Scientist: The target is methylated-DNA--protein-cysteine methyltransferase from Alphaproteobacteria, and the binder is a 64-residue minibinder.

Target sequence: MNVCITWFSLPSPVGVLTVYAINNALSALEWGRAPKCKKKPAKVLSGAYEQLEAYFTHKRRHFDLNLAPAGTQFQISVWKAIDKVPYGETRTYGYIAKKLKSSARAVGTACAYNPLPIIIPCHRILGSGGQMTGYSGGAGVETKAQLLHLEGVNLV

Starting design: MMTVKEAIEELRKHGVKVEEKEDYIILKAKIDGEDYEFTLRKKYRSDNTFIIRAQALIQLIEEQ

Structure prediction before any mutation:
Amino acid sequence: MNVCITWFSLPSPVGVLTVYAINNALSALEWGRAPKCKKKPAKVLSGAYEQLEAYFTHKRRHFDLNLAPAGTQFQISVWKAIDKVPYGETRTYGYIAKKLKSSARAVGTACAYNPLPIIIPCHRILGSGGQMTGYSGGAGVETKAQLLHLEGVNLV
Amino acid sequence: MMTVKEAIEELRKHGVKVEEKEDYIILKAKIDGEDYEFTLRKKYRSDNTFIIRAQALIQLIEEQ
């Protein structure tokens, strides 16, 4: 393994988050504190830290960061479509699927494999009727509900 | 081109204890005298996210 990876961990209302960068682009976000990175963090990580703090303190609604999520062509298309869903709004899996000429099930699977949750806002995608059918980050559906509540979306 | 299986092999070569269960993978390592444990679900887990975390851990071990 000859890539240089840098990262930071950040406390947040939804738990401790660790953000990884390769070649000055964000590549993964995971829950849980990582051991301290010994290398100088990539510049994109300083931006990510600032923007995540601003997001969680209601000072920012949109991320402007260099992202390099790895995935299939279909997964990347789903993540790009999700990224267009505005802060404080939701869409259904079926809505995204229609735009991509796919199925709600395939979109849901791609959402579950999102390597940059929060920043790529898969928490804004719900089942038909507003159902929270799953979330792969943090404490699962509870974390999804917390993120939506932070954005002013109240689910029953 | 690295696979999850190749990443697990490299982790083990670096002294990381890797426990594969039916539904999850557990990584255990000691870094700078501290114990770290990571539990990664097999279902709904990005292979690339696992590989990135594995590479980061190996990088730290090599820097000790």

How does it sit?

Colleague: The structures and outcomes here are all computed predictions, judged at the interface, rather than measurements. The binder's second helix lies across the target's W7, Y20, I22, S27, A28 and E30, with its far end near target K38 and K39. Two binder strands cover target P35, and a loop reaches target A112. This design is our initial baseline.

Scientist: Binder F38 rests on target P35, and R45 grazes target Y113. Does F38Q/R45M bind less or more avidly than the baseline?

Colleague: About equally, by prediction. Q38 has no lasting contact, M45 still grazes Y113, and binder Y44 picks up target S136. Neither original side chain seems essential.

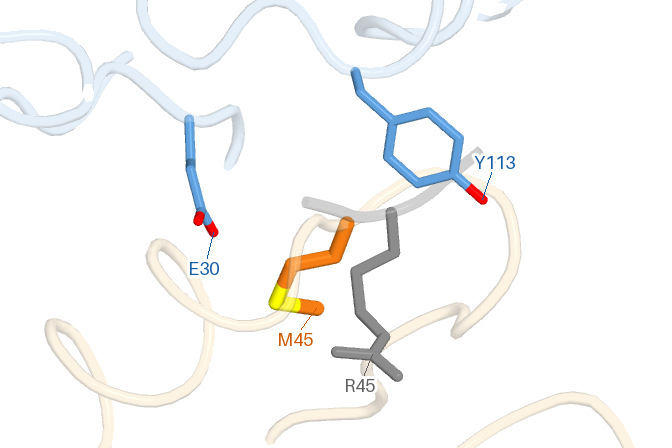
R45M beside target E30 and Y113, with the old side chain gray, the new one orange and target residues blue. Each close-up shows one of several predicted models, with close polar atoms joined by dashes; a bond that most other predictions lack is treated as absent in the text.

Scientist: Binder I52 nestles among target I5, Y20, I22, S27 and A28. What is the expected outcome of I52E?

Colleague: Binding is likely much impaired, and the binder can't be placed with confidence. Presumably this largely hydrophobic patch cannot repay the cost of stripping water from a carboxylate.

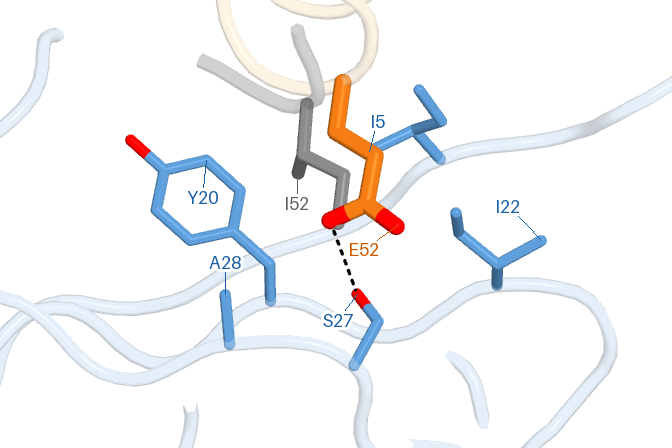
I52E with target I5, Y20, I22, S27 and A28.

Scientist: Binder A7, in the first helix, has no regular contact with the target. Does A7Q impair binding?

Colleague: No, predicted binding is left intact. Q7 also stays off the interface, which probably explains the tolerance, though binder S46 settles against target Y113.

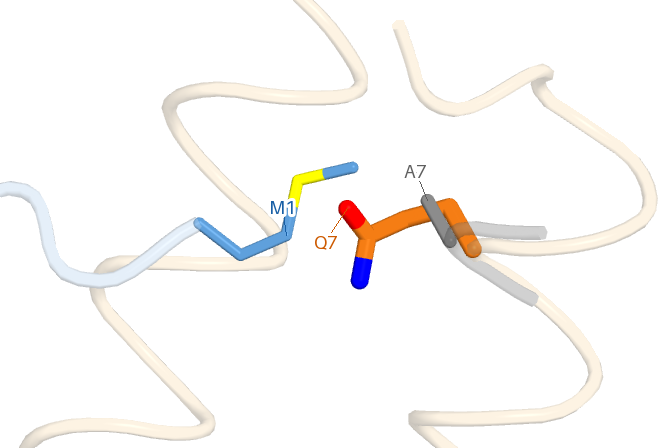
A7Q with target M1.

Scientist: Besides I52 in its patch, binder E63 lies against target K38 and forms a salt bridge with K39, while Q64 brushes K38. Assume I52D/E63D/Q64E were introduced. Is binding predicted to drop?

Colleague: Yes, steeply, with no reliable placement of the binder. Given I52E, an acid at 52 is the likeliest cause, but the three effects can't be separated.

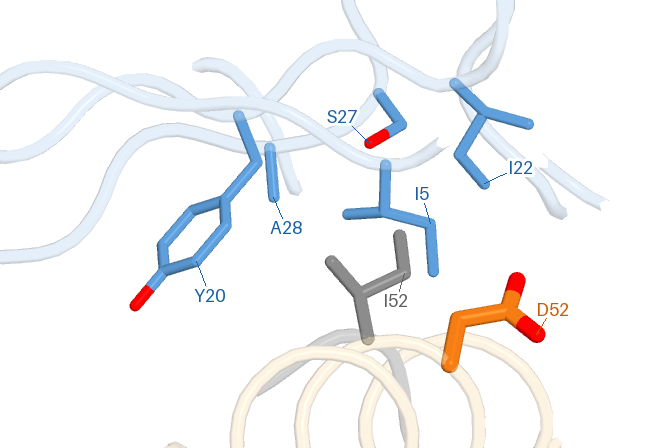
I52D with target I5, Y20, I22, S27 and A28.

Scientist: Binder D32, in a loop, forms a salt bridge with target K38. Is D32Y a weaker or stronger binder?

Colleague: It is predicted to be about level. Y32 leans on K38, while binder Y44 and S46 gain contacts with target S136 and Y113, respectively. That packing may make up for the lost charge pair.

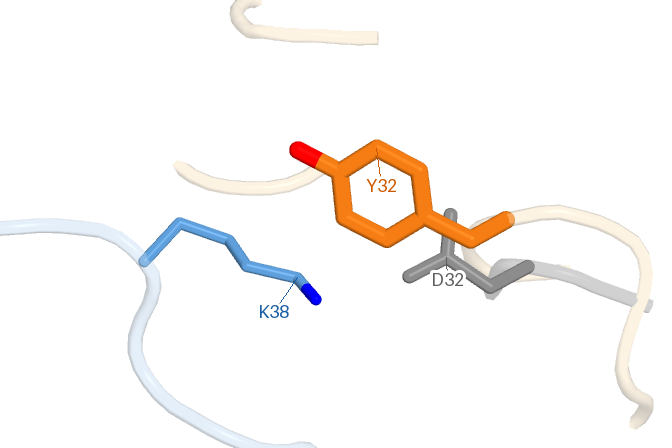
D32Y with target K38.

Scientist: Binder R45 and S46 only skim target Y113, and S46 also skims P115. What should we expect from R45L/S46R?

Colleague: Binding is likely comparable. L45 loses touch, but R46 hydrogen-bonds to the backbones of target L29, N114 and S136, and binder Y44 gains neighbors too. Meanwhile, binder I52 loses target I22, and E63 loses its packing with target K39. Gains in the loop may be offset along the helix.

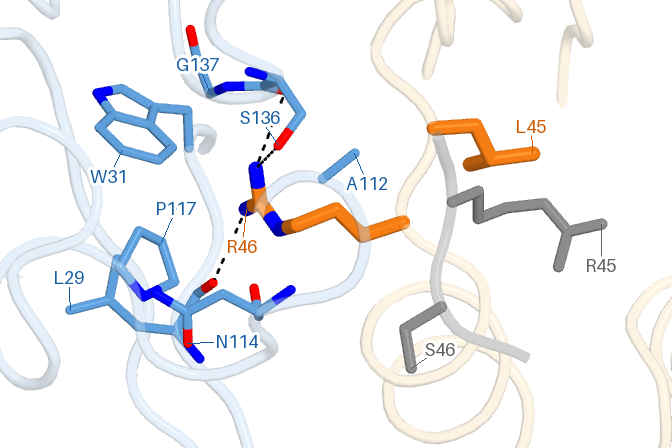
R45L/S46R with target L29, W31, A112, N114, P117, S136 and G137.

Scientist: Binder Y44 touches target A112, and Q55 touches target I5. Does Y44D/Q55R impair binding?

Colleague: No, it holds up in the prediction. D44 meets target S136 instead, R55 still lies against I5, and binder S46 gains target Y113. Arginine's long aliphatic stem can plausibly stand in for glutamine's.

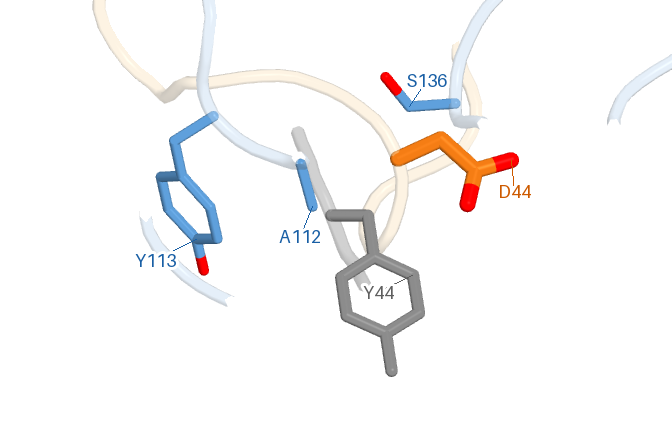
Y44D with target A112, Y113 and S136.

Scientist: Binder Q59 hydrogen-bonds to the backbone of target I5 and rests against K39. With Q59V, is binding predicted to drop?

Colleague: Yes, it is. V59 makes only glancing contact with target M1 and K39. Valine's side chain cannot hydrogen-bond, so losing the backbone link is the probable cost.

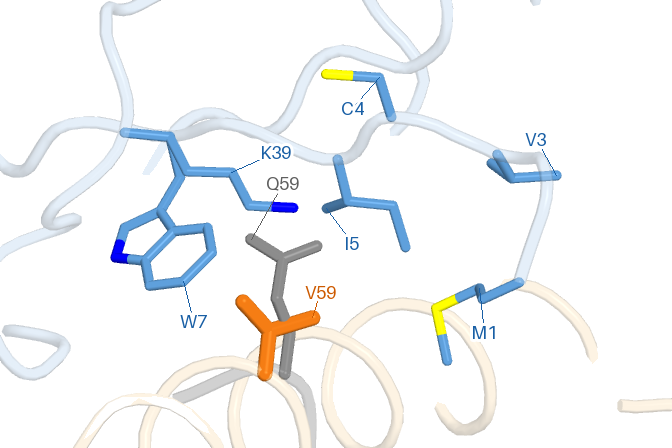
Q59V with target M1, V3, C4, I5, W7 and K39.

Scientist: Binder Y36 covers target P35, and Q59 has that backbone link. Does Y36M/Q59D bind less or more avidly?

Colleague: Less avidly, the prediction says. M36 keeps P35. D59 gives up the hydrogen bond and pairs with target K39, while binder E63 loses its own bridge to that lysine. The charge pair seems merely to move, though Y36M may also contribute.

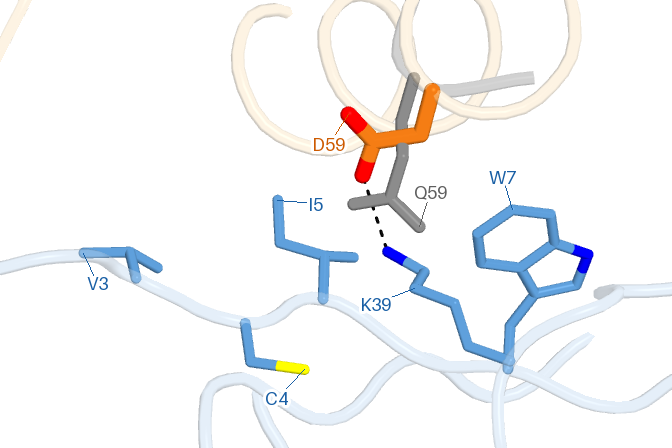
Q59D with target V3, C4, I5, W7 and K39.

Scientist: Q59N keeps the kind of amide that bonds to target I5. What is its expected outcome?

Colleague: Binding is likely impaired. N59 just brushes target V3 and I5, without the hydrogen bond. Asparagine is one methylene shorter, so reach appears to matter as well as chemistry.

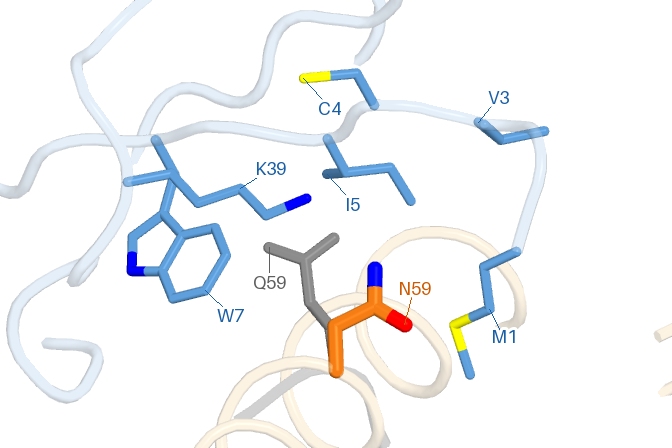
Q59N with target M1, V3, C4, I5, W7 and K39.

Scientist: Binder E63 sits against target K38 and K39, bridging to the latter. Does E63K impair binding?

Colleague: Yes, predicted binding suffers. K63 hardly reaches K39, and the salt bridge is gone. A positive charge probably fits poorly beside two lysines.

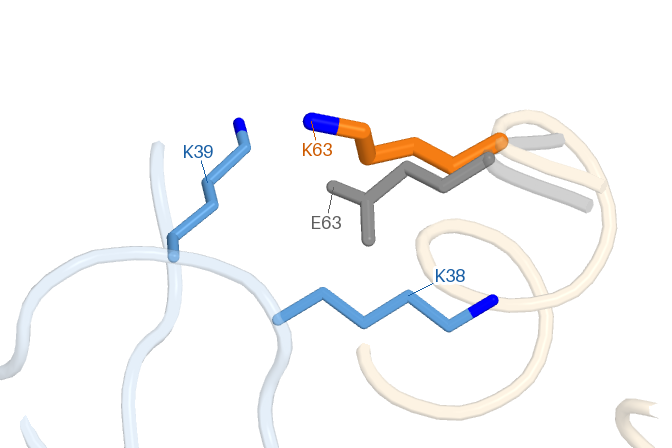
E63K with target K38 and K39.

Scientist: Binder Y36 and F38 both touch target P35, and Q55 touches target I5. Assume Y36F/F38Y/Q55L were introduced. Is binding predicted to drop?

Colleague: No, it's predicted to rise, and this mutant becomes the baseline. Both rings stay on P35, and L55 contacts target M1 as well as I5. Leucine plausibly suits those nonpolar neighbors, but no single mutation can take the credit.

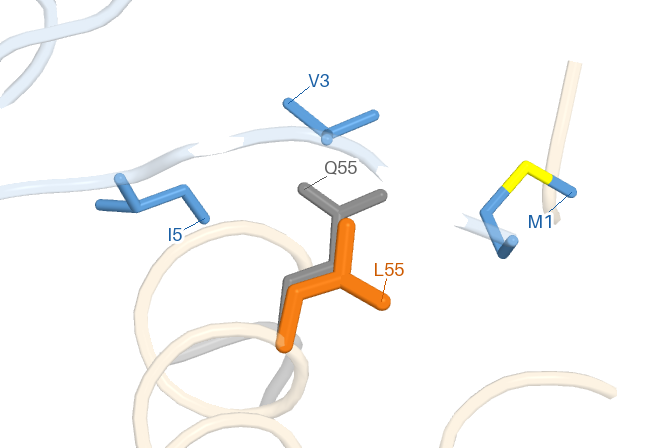
Q55L with target M1, V3 and I5.

Scientist: In this baseline, binder R41 hydrogen-bonds to the backbone of target S136. Does R41N bind less or more avidly?

Colleague: About equally, as modelled. N41 keeps no steady contact, and binder Y44 slips off target A112. That hydrogen bond appears dispensable.

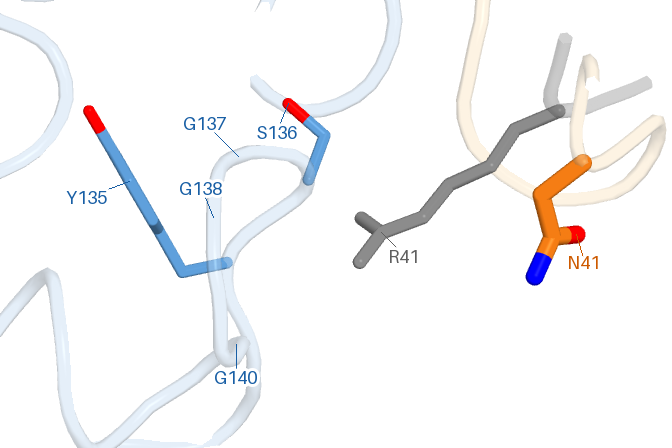
R41N with target Y135, S136, G137, G138 and G140.

Scientist: Binder R41 and Q59 bond to the target backbone at S136 and I5, respectively. What is expected of R41E/Q59N?

Colleague: Binding is likely severely impaired. Both bonds vanish, binder R45 loses a salt bridge with target E30, and binder I52 loses target I5. Q59N was unfavorable alone on the earlier baseline, and the acid at 41 may compound that, though it isn't seen by itself.

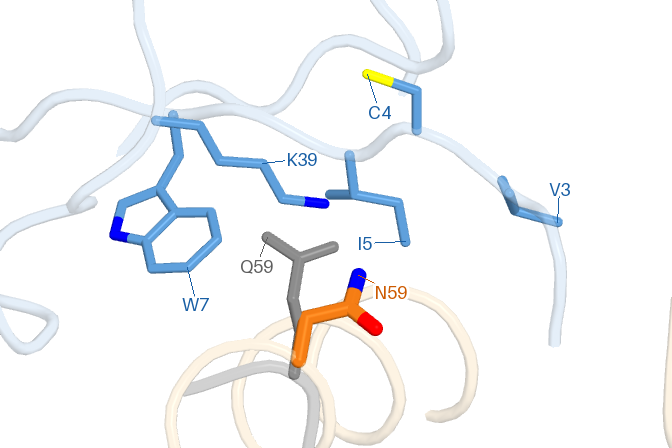
Q59N with target V3, C4, I5, W7 and K39.

Scientist: Binder S46 skims target Y113 and P115. R53 bridges to target E30, and touches and hydrogen-bonds to Y20. Does S46P/R53K impair binding?

Colleague: No, it improves predicted binding and becomes the baseline. P46 sits snugly against Y113 and P115, while K53 keeps the E30 bridge but lets go of Y20. Proline may stiffen the loop and add nonpolar contact, although either mutation could be responsible.

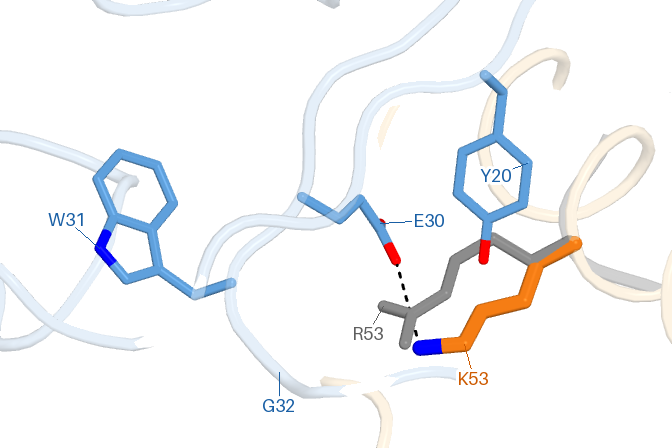
R53K with target Y20, E30, W31 and G32.

Scientist: Binder Y44 now lies against target A112 and Y113. Given Y44W, is binding predicted to drop?

Colleague: Yes, predicted to drop. W44 keeps only A112, and binder P46 loses target P115. The bulkier ring may nudge the loop out of position.

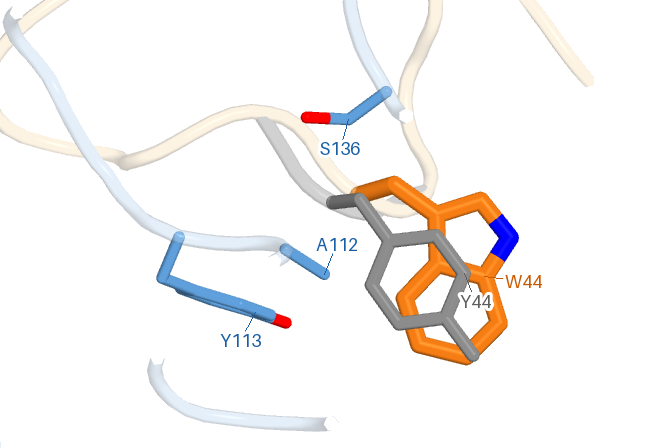
Y44W with target A112, Y113 and S136.

Scientist: Y44 has those same contacts, and binder A56 tucks against target W7 and Y20. Does Y44D/A56G bind less or more avidly?

Colleague: Far less avidly, by prediction. D44 shifts to target S136, and G56 only grazes target I5 and W7. Binder I31, P46 and E63 also lose contacts. Y44D was tolerated in another background, so suspicion falls on glycine, which removes a packing methyl and tends to loosen helices. That remains an inference.

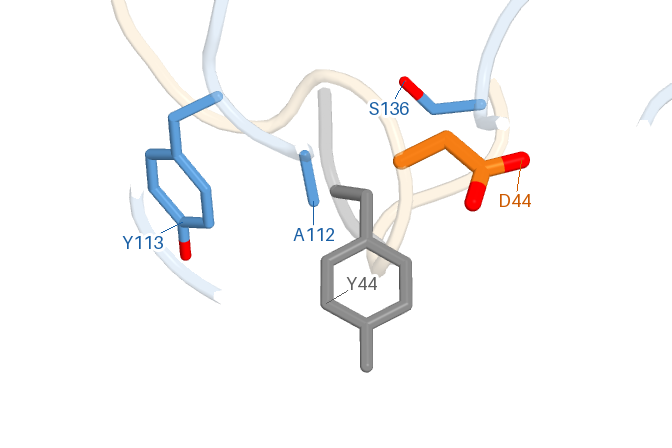
Y44D with target A112, Y113 and S136.

Scientist: Binder P46 touches target Y113 and P115, K53 pairs with target E30, and Q59 bonds to target I5. What is the expected outcome of P46A/K53E/Q59R?

Colleague: Binding is likely much impaired. A46 keeps only Y113, E53 sits close to the target's negative E30, and R59 is near its positive K39, with the backbone bond gone. Repulsion at both sites is plausible, but the blame can't be divided.

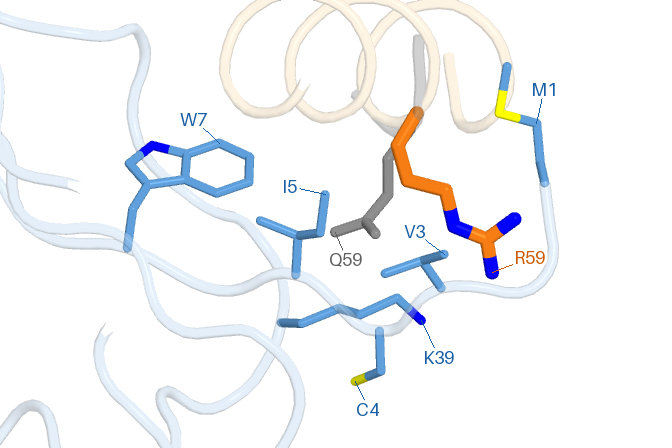
Q59R with target M1, V3, C4, I5, W7 and K39.

Scientist: Binder L60 contacts target W7, P35 and K38. Does L60A impair binding?

Colleague: No, predicted binding improves greatly, making this the new baseline. A60 retains W7 and P35, though it and binder E63 no longer nestle against target K38. Binder E34 gains a salt bridge with target R33, and F36 spreads onto target R33 and A34. The smaller side chain probably lets that target loop settle closer to the binder's strand.

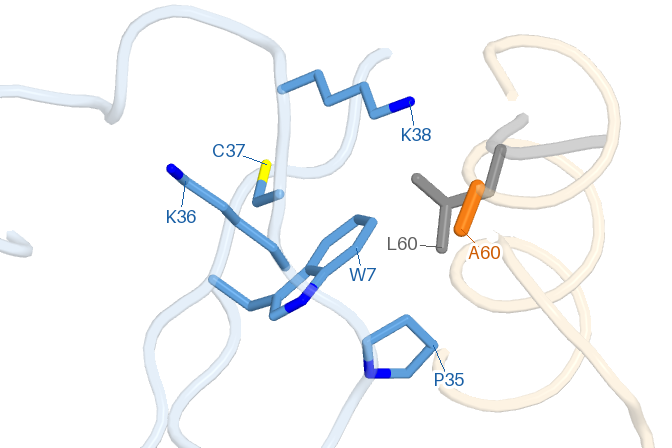
L60A with target W7, P35, K36, C37 and K38.

Scientist: Which design is best overall?

Colleague: That one, carrying Y36F/F38Y/S46P/R53K/Q55L/L60A. It is predicted to bind far better than the start, with a confidently modelled interface.

Final design: MMTVKEAIEELRKHGVKVEEKEDYIILKAKIDGEDFEYTLRKKYRPDNTFIIKALALIQAIEEQ

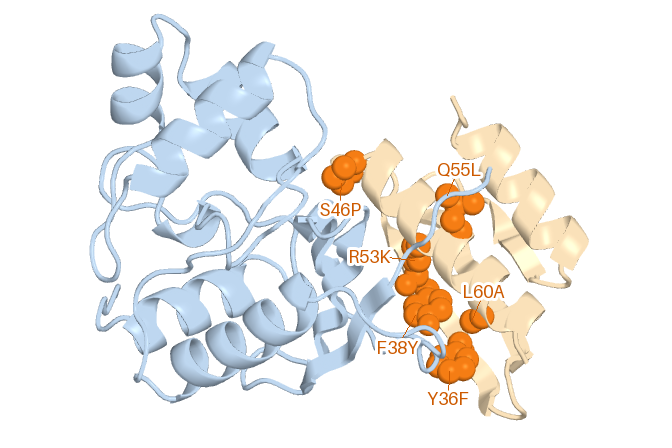
The whole final complex, with the target pale blue, the binder pale orange and side chains that differ from the start as orange spheres.

Scientist: So what does this target want from a binder?

Colleague: The predictions favor an interface built on the binder's second helix. That means hydrophobic I52 in the patch around target I5, Y20 and I22, alanines at 56 and 60 beside target W7, and glutamine at 59 to reach the backbone of target I5. They favor complementary charges, with a positive residue at 53 facing target E30 and glutamate at 63 facing target K39.

Around that core, the favored design has F36 and Y38 along the target's R33 to P35 loop, L55 on target I5, and Y44 and P46 against target Y113, though support for the changes among these comes from combined mutations. Binder positions 7, 32, 41 and 45 tolerate at least some substitution.

The predictions argue against acids at 52, replacing Q59, like charges facing target E30 or K39, tryptophan at 44 and probably glycine at 56. At 60, they clearly prefer alanine to the bulkier leucine.